A minibinder for a GNAT family N-acetyltransferase

The target is a GNAT family N-acetyltransferase from Hyphomicrobiales.

Target sequence: MVVADDEPAPLERLADDHPAPGRPAVPVTVDAPVIRAARPEDLQALVALFAADELGGHGDTCKASARADYRVAFDAIDADPRTCLFVAELDGRVVGTFQLVVVHSLPARGALRALLEAVQVDAGLRGRRIGEAMVRFAIGEARRAGAKSLALTSNKVRLDAHRFYRRLGFANSHEGFKIGL

Starting binder sequence: MKTLKINSFGFFNKKDRGSYATVDYSVDGKESVTKFTADADIPDLMDADISDLVEKLIAKVKEKVQ

Predicted complex (target, then binder):
């Protein structure tokens, strides 16, 4: 006997899959991340997300010698009312992260602006719409904070990220310039 | 009959901006986001475990879309 198709428990699919009519309840599908503020105990998982990003070139590391640096940064972010560090959880596991920064600015009659920073999704889960859920949440939070725009930069070599953000409504209307200091 | 898909649950808590939850969902493919607060919707929003809150949020969205 070939075991290759020995799948879930004994139940085979029945031929009649038409549900009984007359049920008034709304069918619901739930396979959704929970997006929440990061906590100190998330740091190891967060650093792992950044360290796995080979294109980032950030120099991130899970080594114990770097832990104090990340905790100092976390505490500074947590203390700053303008910055929120978020995680996305799926089944109790951290699978993504981003930062939302609210910026006062003088142009446009002092319109408040927001920046989306440090977006990362677990590479093994990138087909699962985790990134979309995070970005939609960030847009909503920027709006609720009173921002009139949400902006980000993306490495020009990440062409799939560019298509992703345009699909979500971002305009590729500006150039980014970066200088190392 | 409508089809409801939950896309994400969100939780926000900042001293200067208060606490709330959000649900991002779609009904027959049309996307919506709803905000829920302790005062108006979920009295134990700040006290309950996230898993319990998620169950309450699902129920609230089901009620809203009917």
């Amino acid at each position: 006997m070939v075991v290759a198709d020995d799948e879930p428990a004994p139940l085979e699919r029945l031929a009649d899959d038409h549900p009984a009519p007359g049920r008034p309840a709304v069918p619901v599908t739930v396979d959704a991340p929970v997006i929440r503020a990061a906590r100190p105990e998330d740091l190891q998982a967060l650093v792992a997300l950044f360290a796995a990003d080979e294109l980032g070139g950030h120099g991130d590391t899970c080594k114990a010698s770097a832990r104090a640096d990340y905790r100092v940064a976390f505490d500074a972010i947590d203390a700053d009312p303008r910055t929120c560090l978020f995680v996305a959880e799926l089944d109790g596991r951290v699978v993504g992260t981003f930062q939302l920064v609210v910026v006062h600015s003088l142009p446009a009659r002092g319109a408040l602006r927001a920046l989306l920073e440090a977006v990362q999704v677990d590479a093994g889960l990138r087909g699962r719409r985790i990134g979309e859920a995070m970005v939609r949440f960030a847009i909503g939070e920027a709006r609720r904070a009173g921002a009139k725009s949400l902006a980000l930069t993306s490495n020009k070599v990440r062409l799939d990220a560019h298509r992703f953000y345009r699909r979500l409504g971002f305009a590729n209307s500006h150039e980014g310039f970066k200088i190392g200091l | 009959m409508k089809t409801l898909k939950i896309n994400s649950f969100g939780f926000f808590n900042k001293k200067d901006r208060g606490s709330y939850a959000t649900v991002d969902y779609s009904v027959d493919g049309k996307e919506s986001v709803t905000k829920f607060t302790a005062d108006a919707d979920i009295p134990d929003l700040m006290d309950a475990d996230i898993s319990d809150l998620v169950e309450k949020l699902i129920a609230k969205v089901k009620e809203k879309v009917q």

All structures, and all verdicts on whether a change helps, harms or spares binding, are computed rather than measured.

The first candidate changes binder phenylalanine 12 to methionine, and the predicted consequence for complex formation is a gain over the starting design. The phenylalanine, on the first strand, lies against target Cys84, Phe86 and Glu141. Methionine keeps only Phe86, and binder Arg17 loses its salt bridge to target Glu141. A flexible nonpolar chain may fit here more easily than a ring, but the contacts alone do not explain the gain. This candidate becomes the reference, the design on which further substitutions are made and judged.

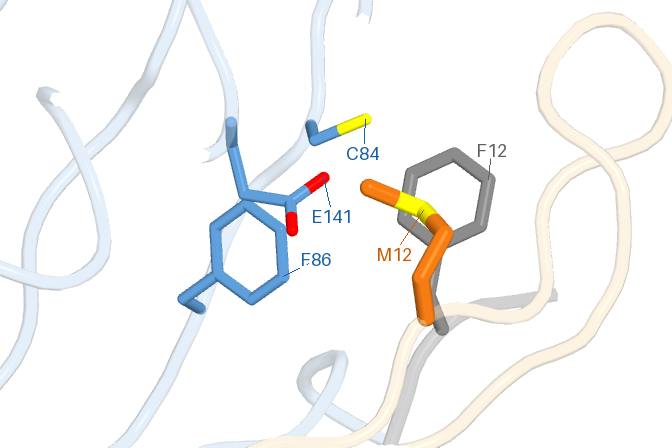
Phenylalanine 12 to methionine beside target Cys84, Phe86 and Glu141, with the old side chain gray, the new one orange and target residues blue. Only one of the repeated predictions is pictured each time, with dashes for its possible hydrogen bonds; the description keeps to bonds found in a majority of the models.

Together, lysine 5 to glutamate, lysine 14 to alanine and aspartate 52 to histidine are predicted to leave the interaction much as it is. On the first strand, Lys14 gives up hydrogen bonds to the backbone of target Asp80 and Thr83, while positions 5 and 52 hardly engage. The binder shifts and its Arg17 regains the bridge to target Glu141, which may compensate. The reference stands.

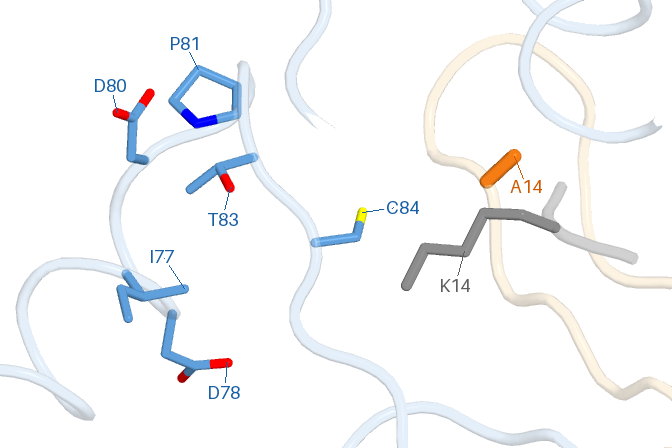
Lysine 14 to alanine, with target Asp80, Pro81, Thr83 and Cys84.

As far as modelled binding goes, lysine 5 to tyrosine is neutral and is not kept. The ring rests against target Thr29, where lysine has no lasting partner, so an added contact need not bring an advantage.

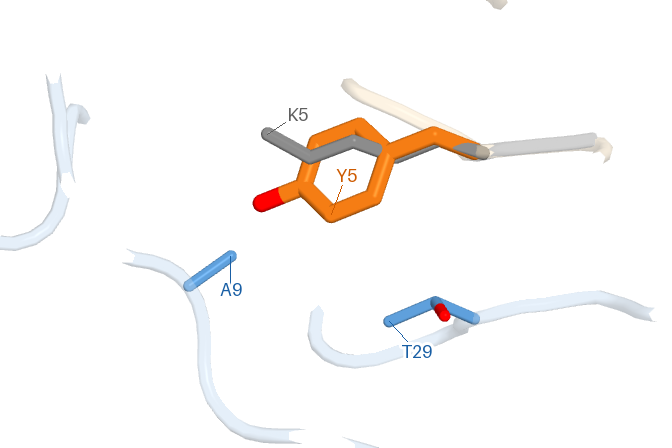
Lysine 5 to tyrosine, with target Ala9 and Thr29.

With isoleucine 6 to serine, predicted binding goes down. The first-strand isoleucine sits against target Ala32, which serine only grazes. The binder moves, rearranging its Lys14 contacts and losing the salt bridge from its Asp24 to target Arg136. Nonpolar bulk probably helps seat the strand, and isoleucine stays.

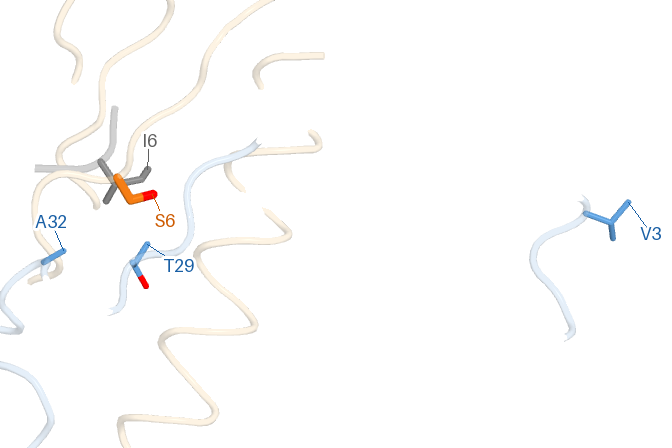
Isoleucine 6 to serine, with target Thr29 and Ala32.

Pairing methionine 12 to leucine with tyrosine 20 to asparagine brings a large predicted loss. Leucine leaves target Phe86 for Phe137 and Glu141. On the second strand, binder Tyr20 hydrogen-bonds to target Glu141 and lies against Arg144, whereas the shorter asparagine holds neither. Either change could be responsible, and both are dropped.

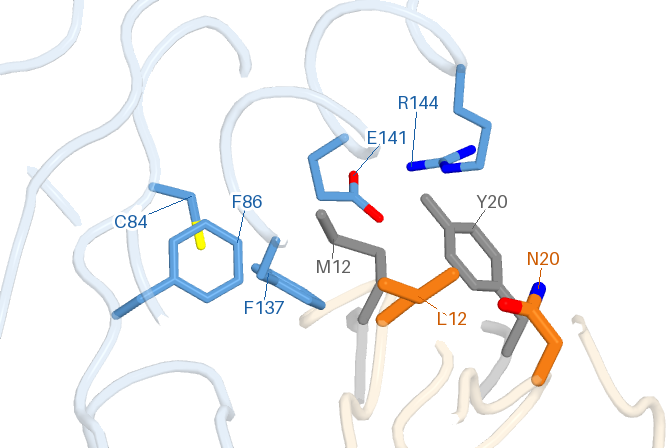
Methionine 12 to leucine and tyrosine 20 to asparagine, with target Phe86, Phe137, Glu141 and Arg144.

Methionine 12 to arginine, with lysine 35 to asparagine, is expected to weaken the interaction greatly. Arginine keeps contact with target Phe86 and forms a salt bridge to Glu141, while binder Asn35, on the third strand, gains a hydrogen bond to target Arg144. However, binder Lys14 loses its hydrogen bonds and Asp24 its salt bridge. These losses, or the cost of a charge beside a nonpolar patch, may outweigh the new bonds. The pair is rejected.

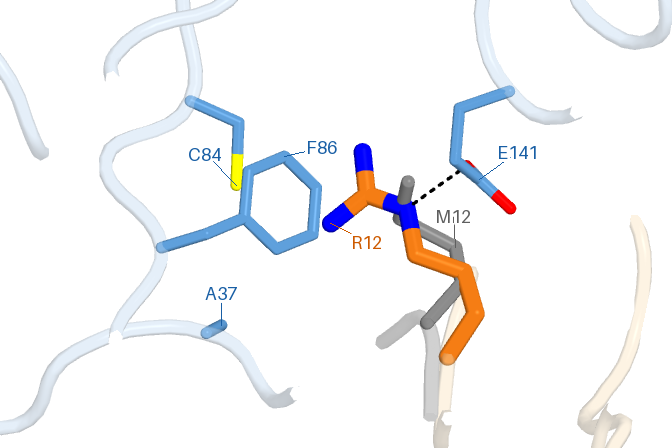
Methionine 12 to arginine, with target Cys84, Phe86 and Glu141.

For predicted binding, aspartate 52 to glutamine is neutral. Neither side chain at this helix position engages the target, and the reference is unchanged.

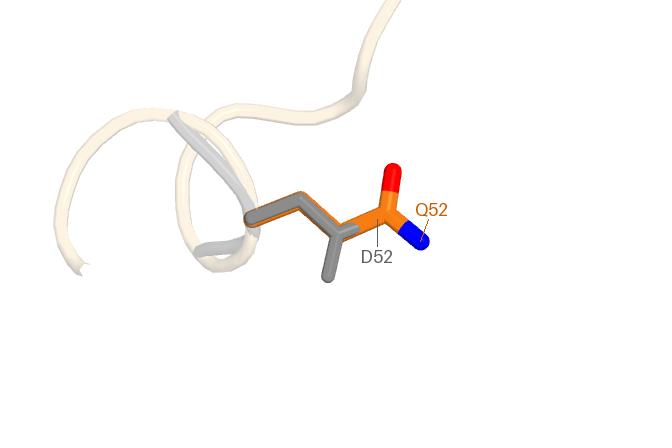
Aspartate 52 to glutamine, with no target residue near enough to draw.

When lysine 14 changes to glutamate, computed binding falls. The hydrogen bonds to the backbone of target Asp80 and Thr83 disappear, along with contacts to Pro81 and Cys84. The earlier alanine candidate loses these without a net penalty, so repulsion from target Asp78 and Asp80 is a likelier cause. Lysine stays.

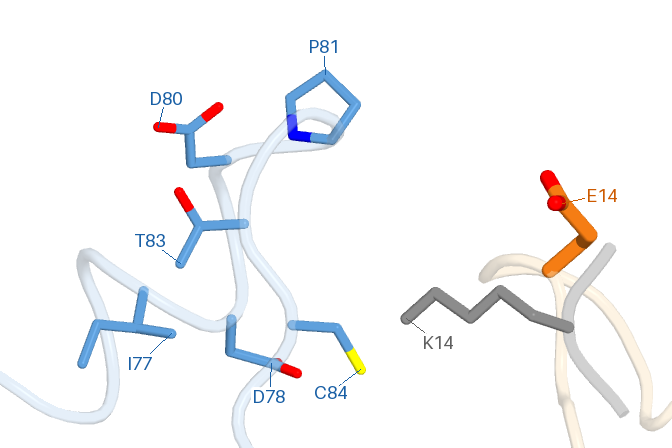
Lysine 14 to glutamate, with target Asp78, Asp80, Pro81 and Thr83.

Arginine 17 to proline, with lysine 62 to glutamine, makes no clear difference to predicted complex formation. Proline removes only glancing contacts from the second strand, while Gln62 on the helix gains a hydrogen bond to the backbone of target Val26. The binder shifts, and its Lys14 trades backbone partners for a salt bridge to target Asp78. Neither substitution is adopted from this candidate.

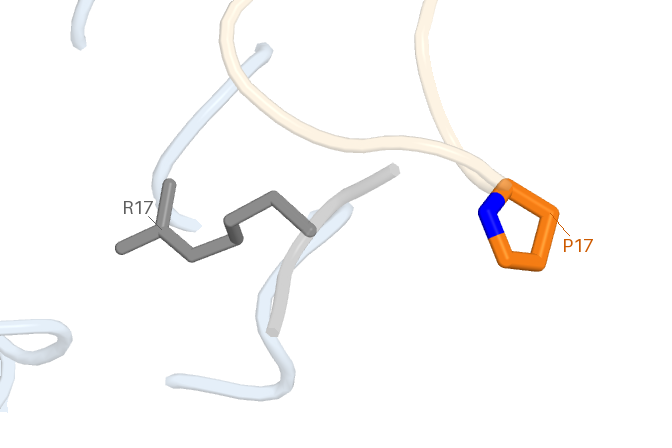
Arginine 17 to proline, with no target residue near enough to draw.

The combination of serine 8 to tryptophan and aspartate 16 to leucine is predicted to weaken the interaction. Tryptophan extends beyond target Pro33 to Ile35, Ala133, Arg136 and Phe137, and the loop leucine exchanges target Pro81 for a nonpolar patch around Phe86. Yet the binder is displaced, losing its Lys14 hydrogen bonds and Asp24 salt bridge. The added bulk may disturb the overall fit, and the pair is discarded.

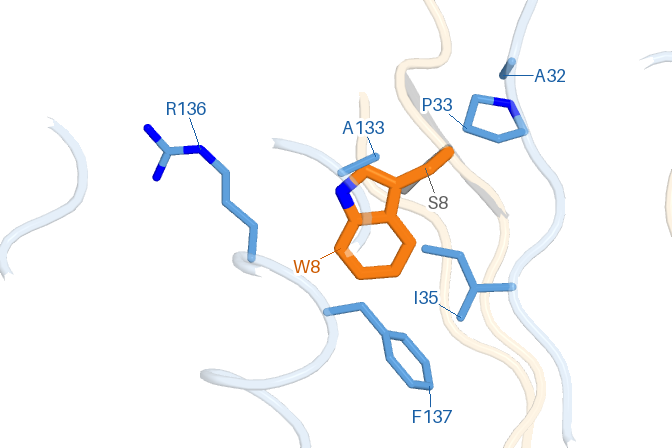
Serine 8 to tryptophan, with target Pro33, Ile35, Ala133, Arg136 and Phe137.

In terms of modelled binding, arginine 17 to lysine with glutamate 55 to alanine is neutral. Lys17 replaces faint contacts with a hydrogen bond to the backbone of target Pro81, and helix position 55 remains unengaged. As the binder shifts, its Lys14 again switches to target Asp78, apparently an even exchange. The reference stands.

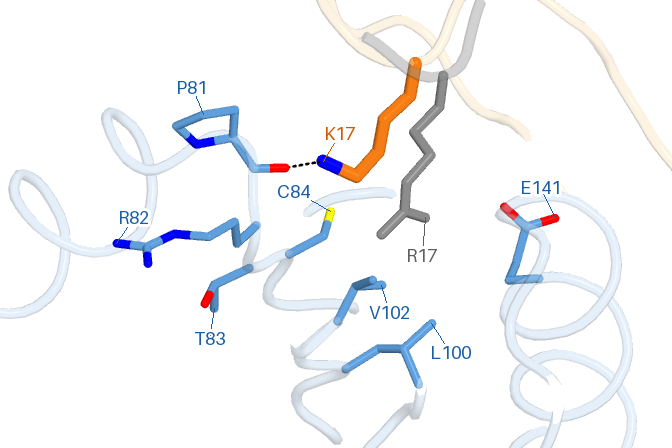
Arginine 17 to lysine, with target Pro81, Arg82, Thr83 and Cys84.

With phenylalanine 11 to isoleucine, lysine 14 to tyrosine and threonine 22 to isoleucine, predicted binding stays level. Ile11 preserves the contact with target Val34 and the backbone pairing with Ile35. Tyr14 leaves the target's Asp80 loop to hydrogen-bond with Glu141, and binder Ile22 settles against target Phe137 and Arg144. Gains and losses may cancel, and the candidate is set aside.

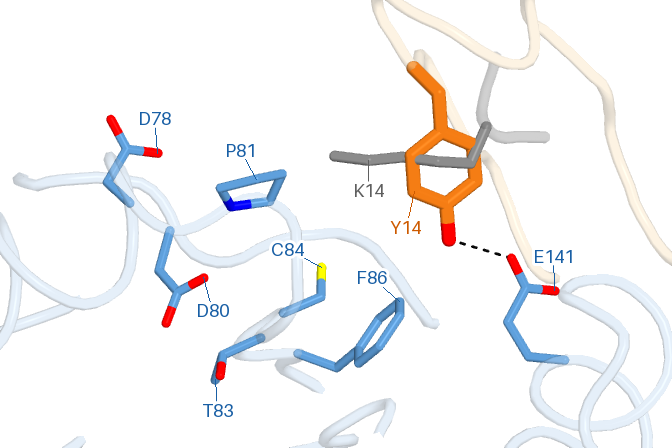
Lysine 14 to tyrosine, with target Asp80, Thr83 and Glu141.

Serine 8 to alanine, phenylalanine 11 to isoleucine and lysine 62 to glutamine together yield a predicted gain. Positions 8 and 11 keep their contacts along target Pro33 to Ile35, and binder Gln62 adds a hydrogen bond to the backbone of target Val26. Binder Ile6 now meets target Val28, while binder Lys14 exchanges its hydrogen bonds for the bridge to target Asp78. Ile11 and Gln62 have each appeared in a neutral candidate, and no single change can be credited. All three enter the new reference.

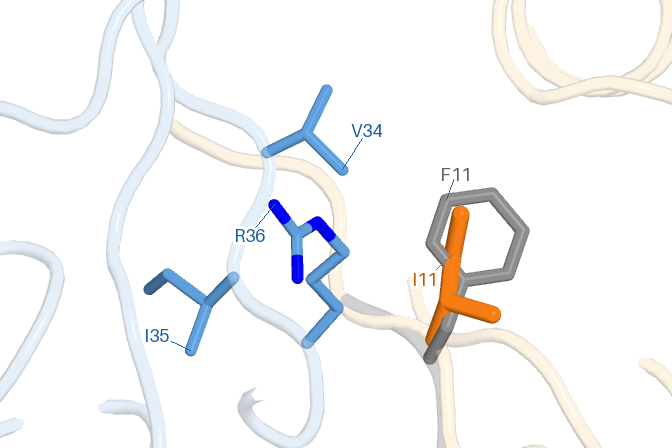
Phenylalanine 11 to isoleucine, with target Val34, Ile35 and Arg36.

Phenylalanine 9 to alanine, with aspartate 24 to glycine, is expected to weaken the interaction. Ala9 retains backbone pairing with target Pro33 and Ile35 but loses the ring's contacts with Val30, Ala32 and Val34. Glycine removes the bridge to target Arg136, and in the shifted complex binder Ile11 and Ile50 leave target Val34. Since that bridge also vanishes in a neutral candidate, the broken nonpolar cluster is the likelier cause. Neither change is kept.

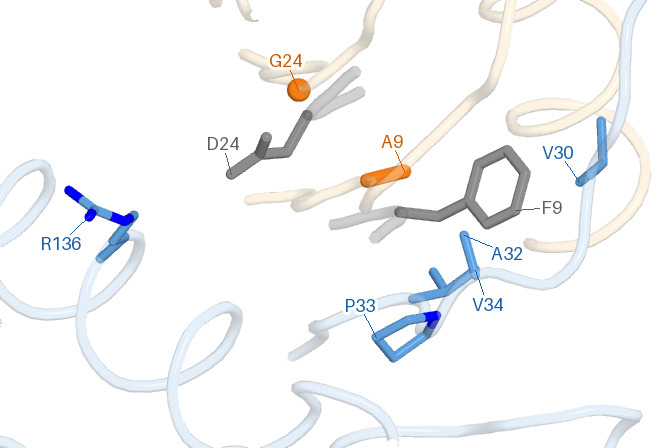
Phenylalanine 9 to alanine and aspartate 24 to glycine, with target Val30, Ala32, Val34 and Arg136.

As far as predicted binding goes, isoleucine 11 to valine is neutral. The shorter side chain loses target Val34, but backbone pairing with Ile35 persists and may be what matters more here. The reference keeps isoleucine.

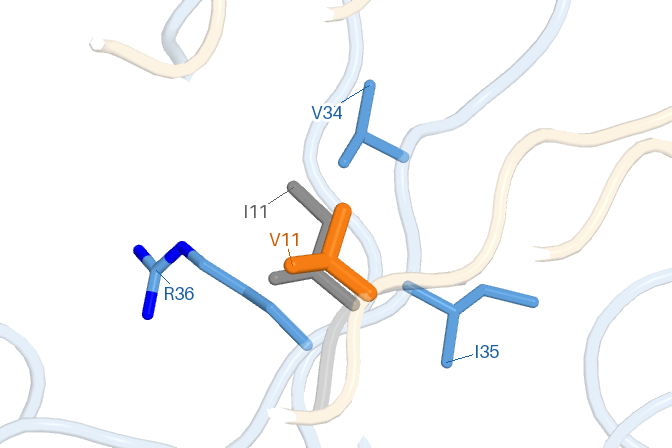
Isoleucine 11 to valine, with target Val34, Ile35 and Arg36.

With leucine 4 to isoleucine and glycine 18 to serine, computed binding holds steady. Ile4 preserves backbone pairing with target Pro27 and Thr29, and touches Val26 as well as Val28. Binder position 18 has no partner before or after. Salt bridges to target Arg136 lapse without evident net cost, and the reference stands.

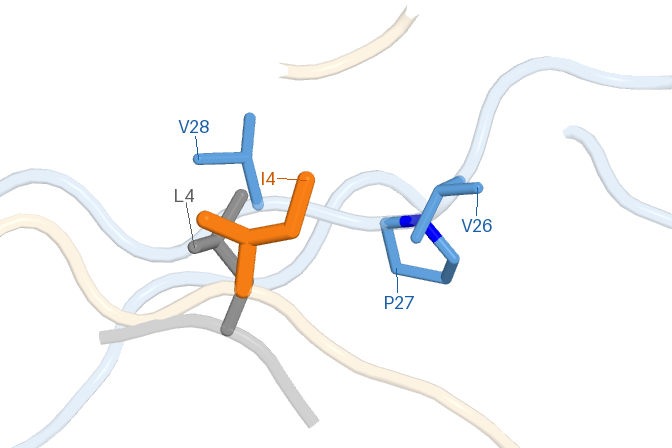
Leucine 4 to isoleucine, with target Val26, Pro27 and Val28.

For threonine 22 to isoleucine with serine 26 to glutamate, both on the second strand, the predicted consequence is a gain. Threonine only brushes target Phe137 and Arg144, whereas isoleucine fits against both. Binder Ile50 also reaches target Arg36, although the bridges to Arg136 are lost. Better nonpolar contact is a plausible cause, since binder Glu26 has no stable partner, but Ile22 is not tested alone and earlier belongs to a neutral combination. This candidate becomes the reference.

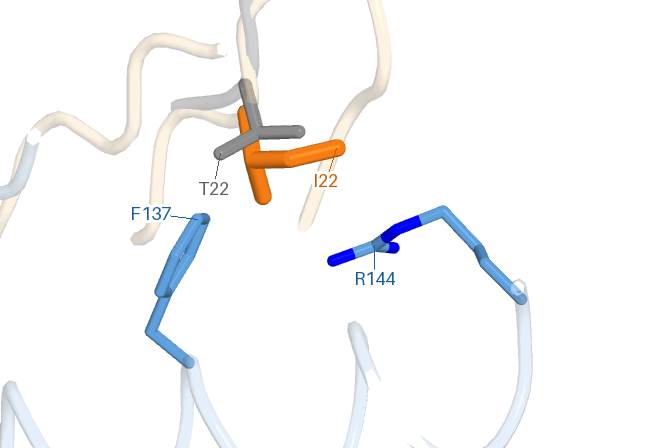
Threonine 22 to isoleucine, with target Phe137 and Arg144.

Asparagine 7 to phenylalanine, with alanine 8 to serine, is predicted to leave the interaction about the same. Like asparagine, the ring merely skims the target around Ala32, Pro33 and Ala133, while serine makes firmer contact with Pro33. Neither is retained.

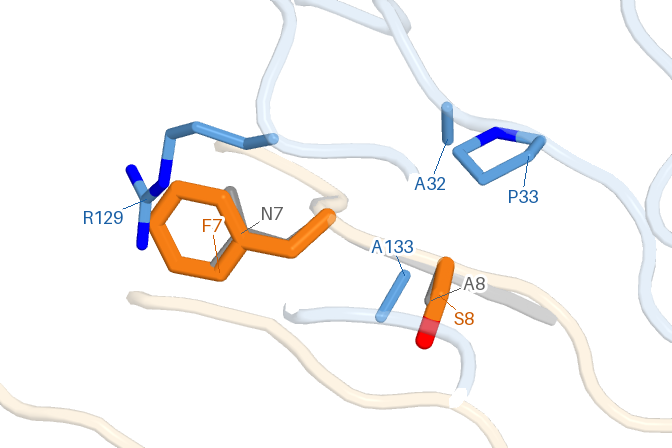
Asparagine 7 to phenylalanine and alanine 8 to serine, with target Ala32, Pro33, Arg129 and Ala133.

The best design overall carries Ala8, Ile11, Met12, Ile22, Glu26 and Gln62. It is predicted to bind far better than the starting design, and its interface is modelled with confidence.

Final binder sequence: MKTLKINAFGIMNKKDRGSYAIVDYEVDGKESVTKFTADADIPDLMDADISDLVEKLIAKVQEKVQ

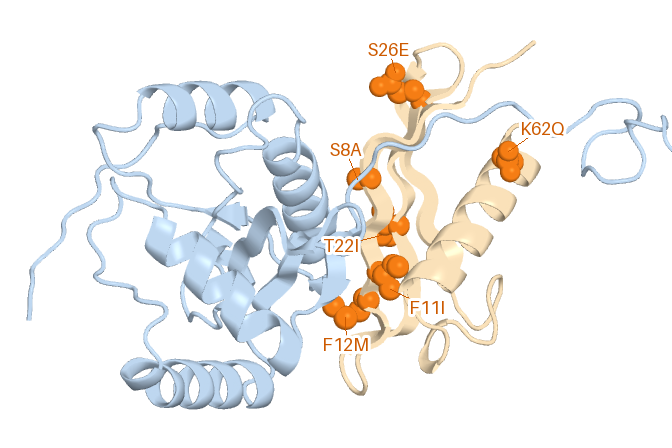
The whole final complex, with the target pale blue, the binder pale orange and side chains that differ from the start as orange spheres.

The predictions favor a binder whose first strand pairs, through the backbone of positions 4, 6, 9 and 11, with the target stretch from Pro27 to Ile35. Nonpolar side chains cover that stretch's valines: leucine or isoleucine at binder position 4, isoleucine at 6 and phenylalanine at 9, supported by helix residues Ile50 and Ile58. Position 11 tolerates several nonpolar sizes, and glutamine at 62 can reach the backbone of target Val26.

They also favor methionine at binder position 12 against target Phe86, tyrosine at 20 bonded to target Glu141, isoleucine at 22 against target Phe137 and Arg144, and a small residue at 8, although the last three preferences rest on combined substitutions. Binder Lys14 and Arg17 suit the acidic region around target Asp78 and Asp80, but appear replaceable. The predictions disfavor serine at 6 and glutamate at 14, as well as combinations that remove the ring at 9 or 20, put leucine or arginine at 12, or add bulk at 8 and 16. New contacts seem to help only when the strand and its nonpolar neighbors remain well seated.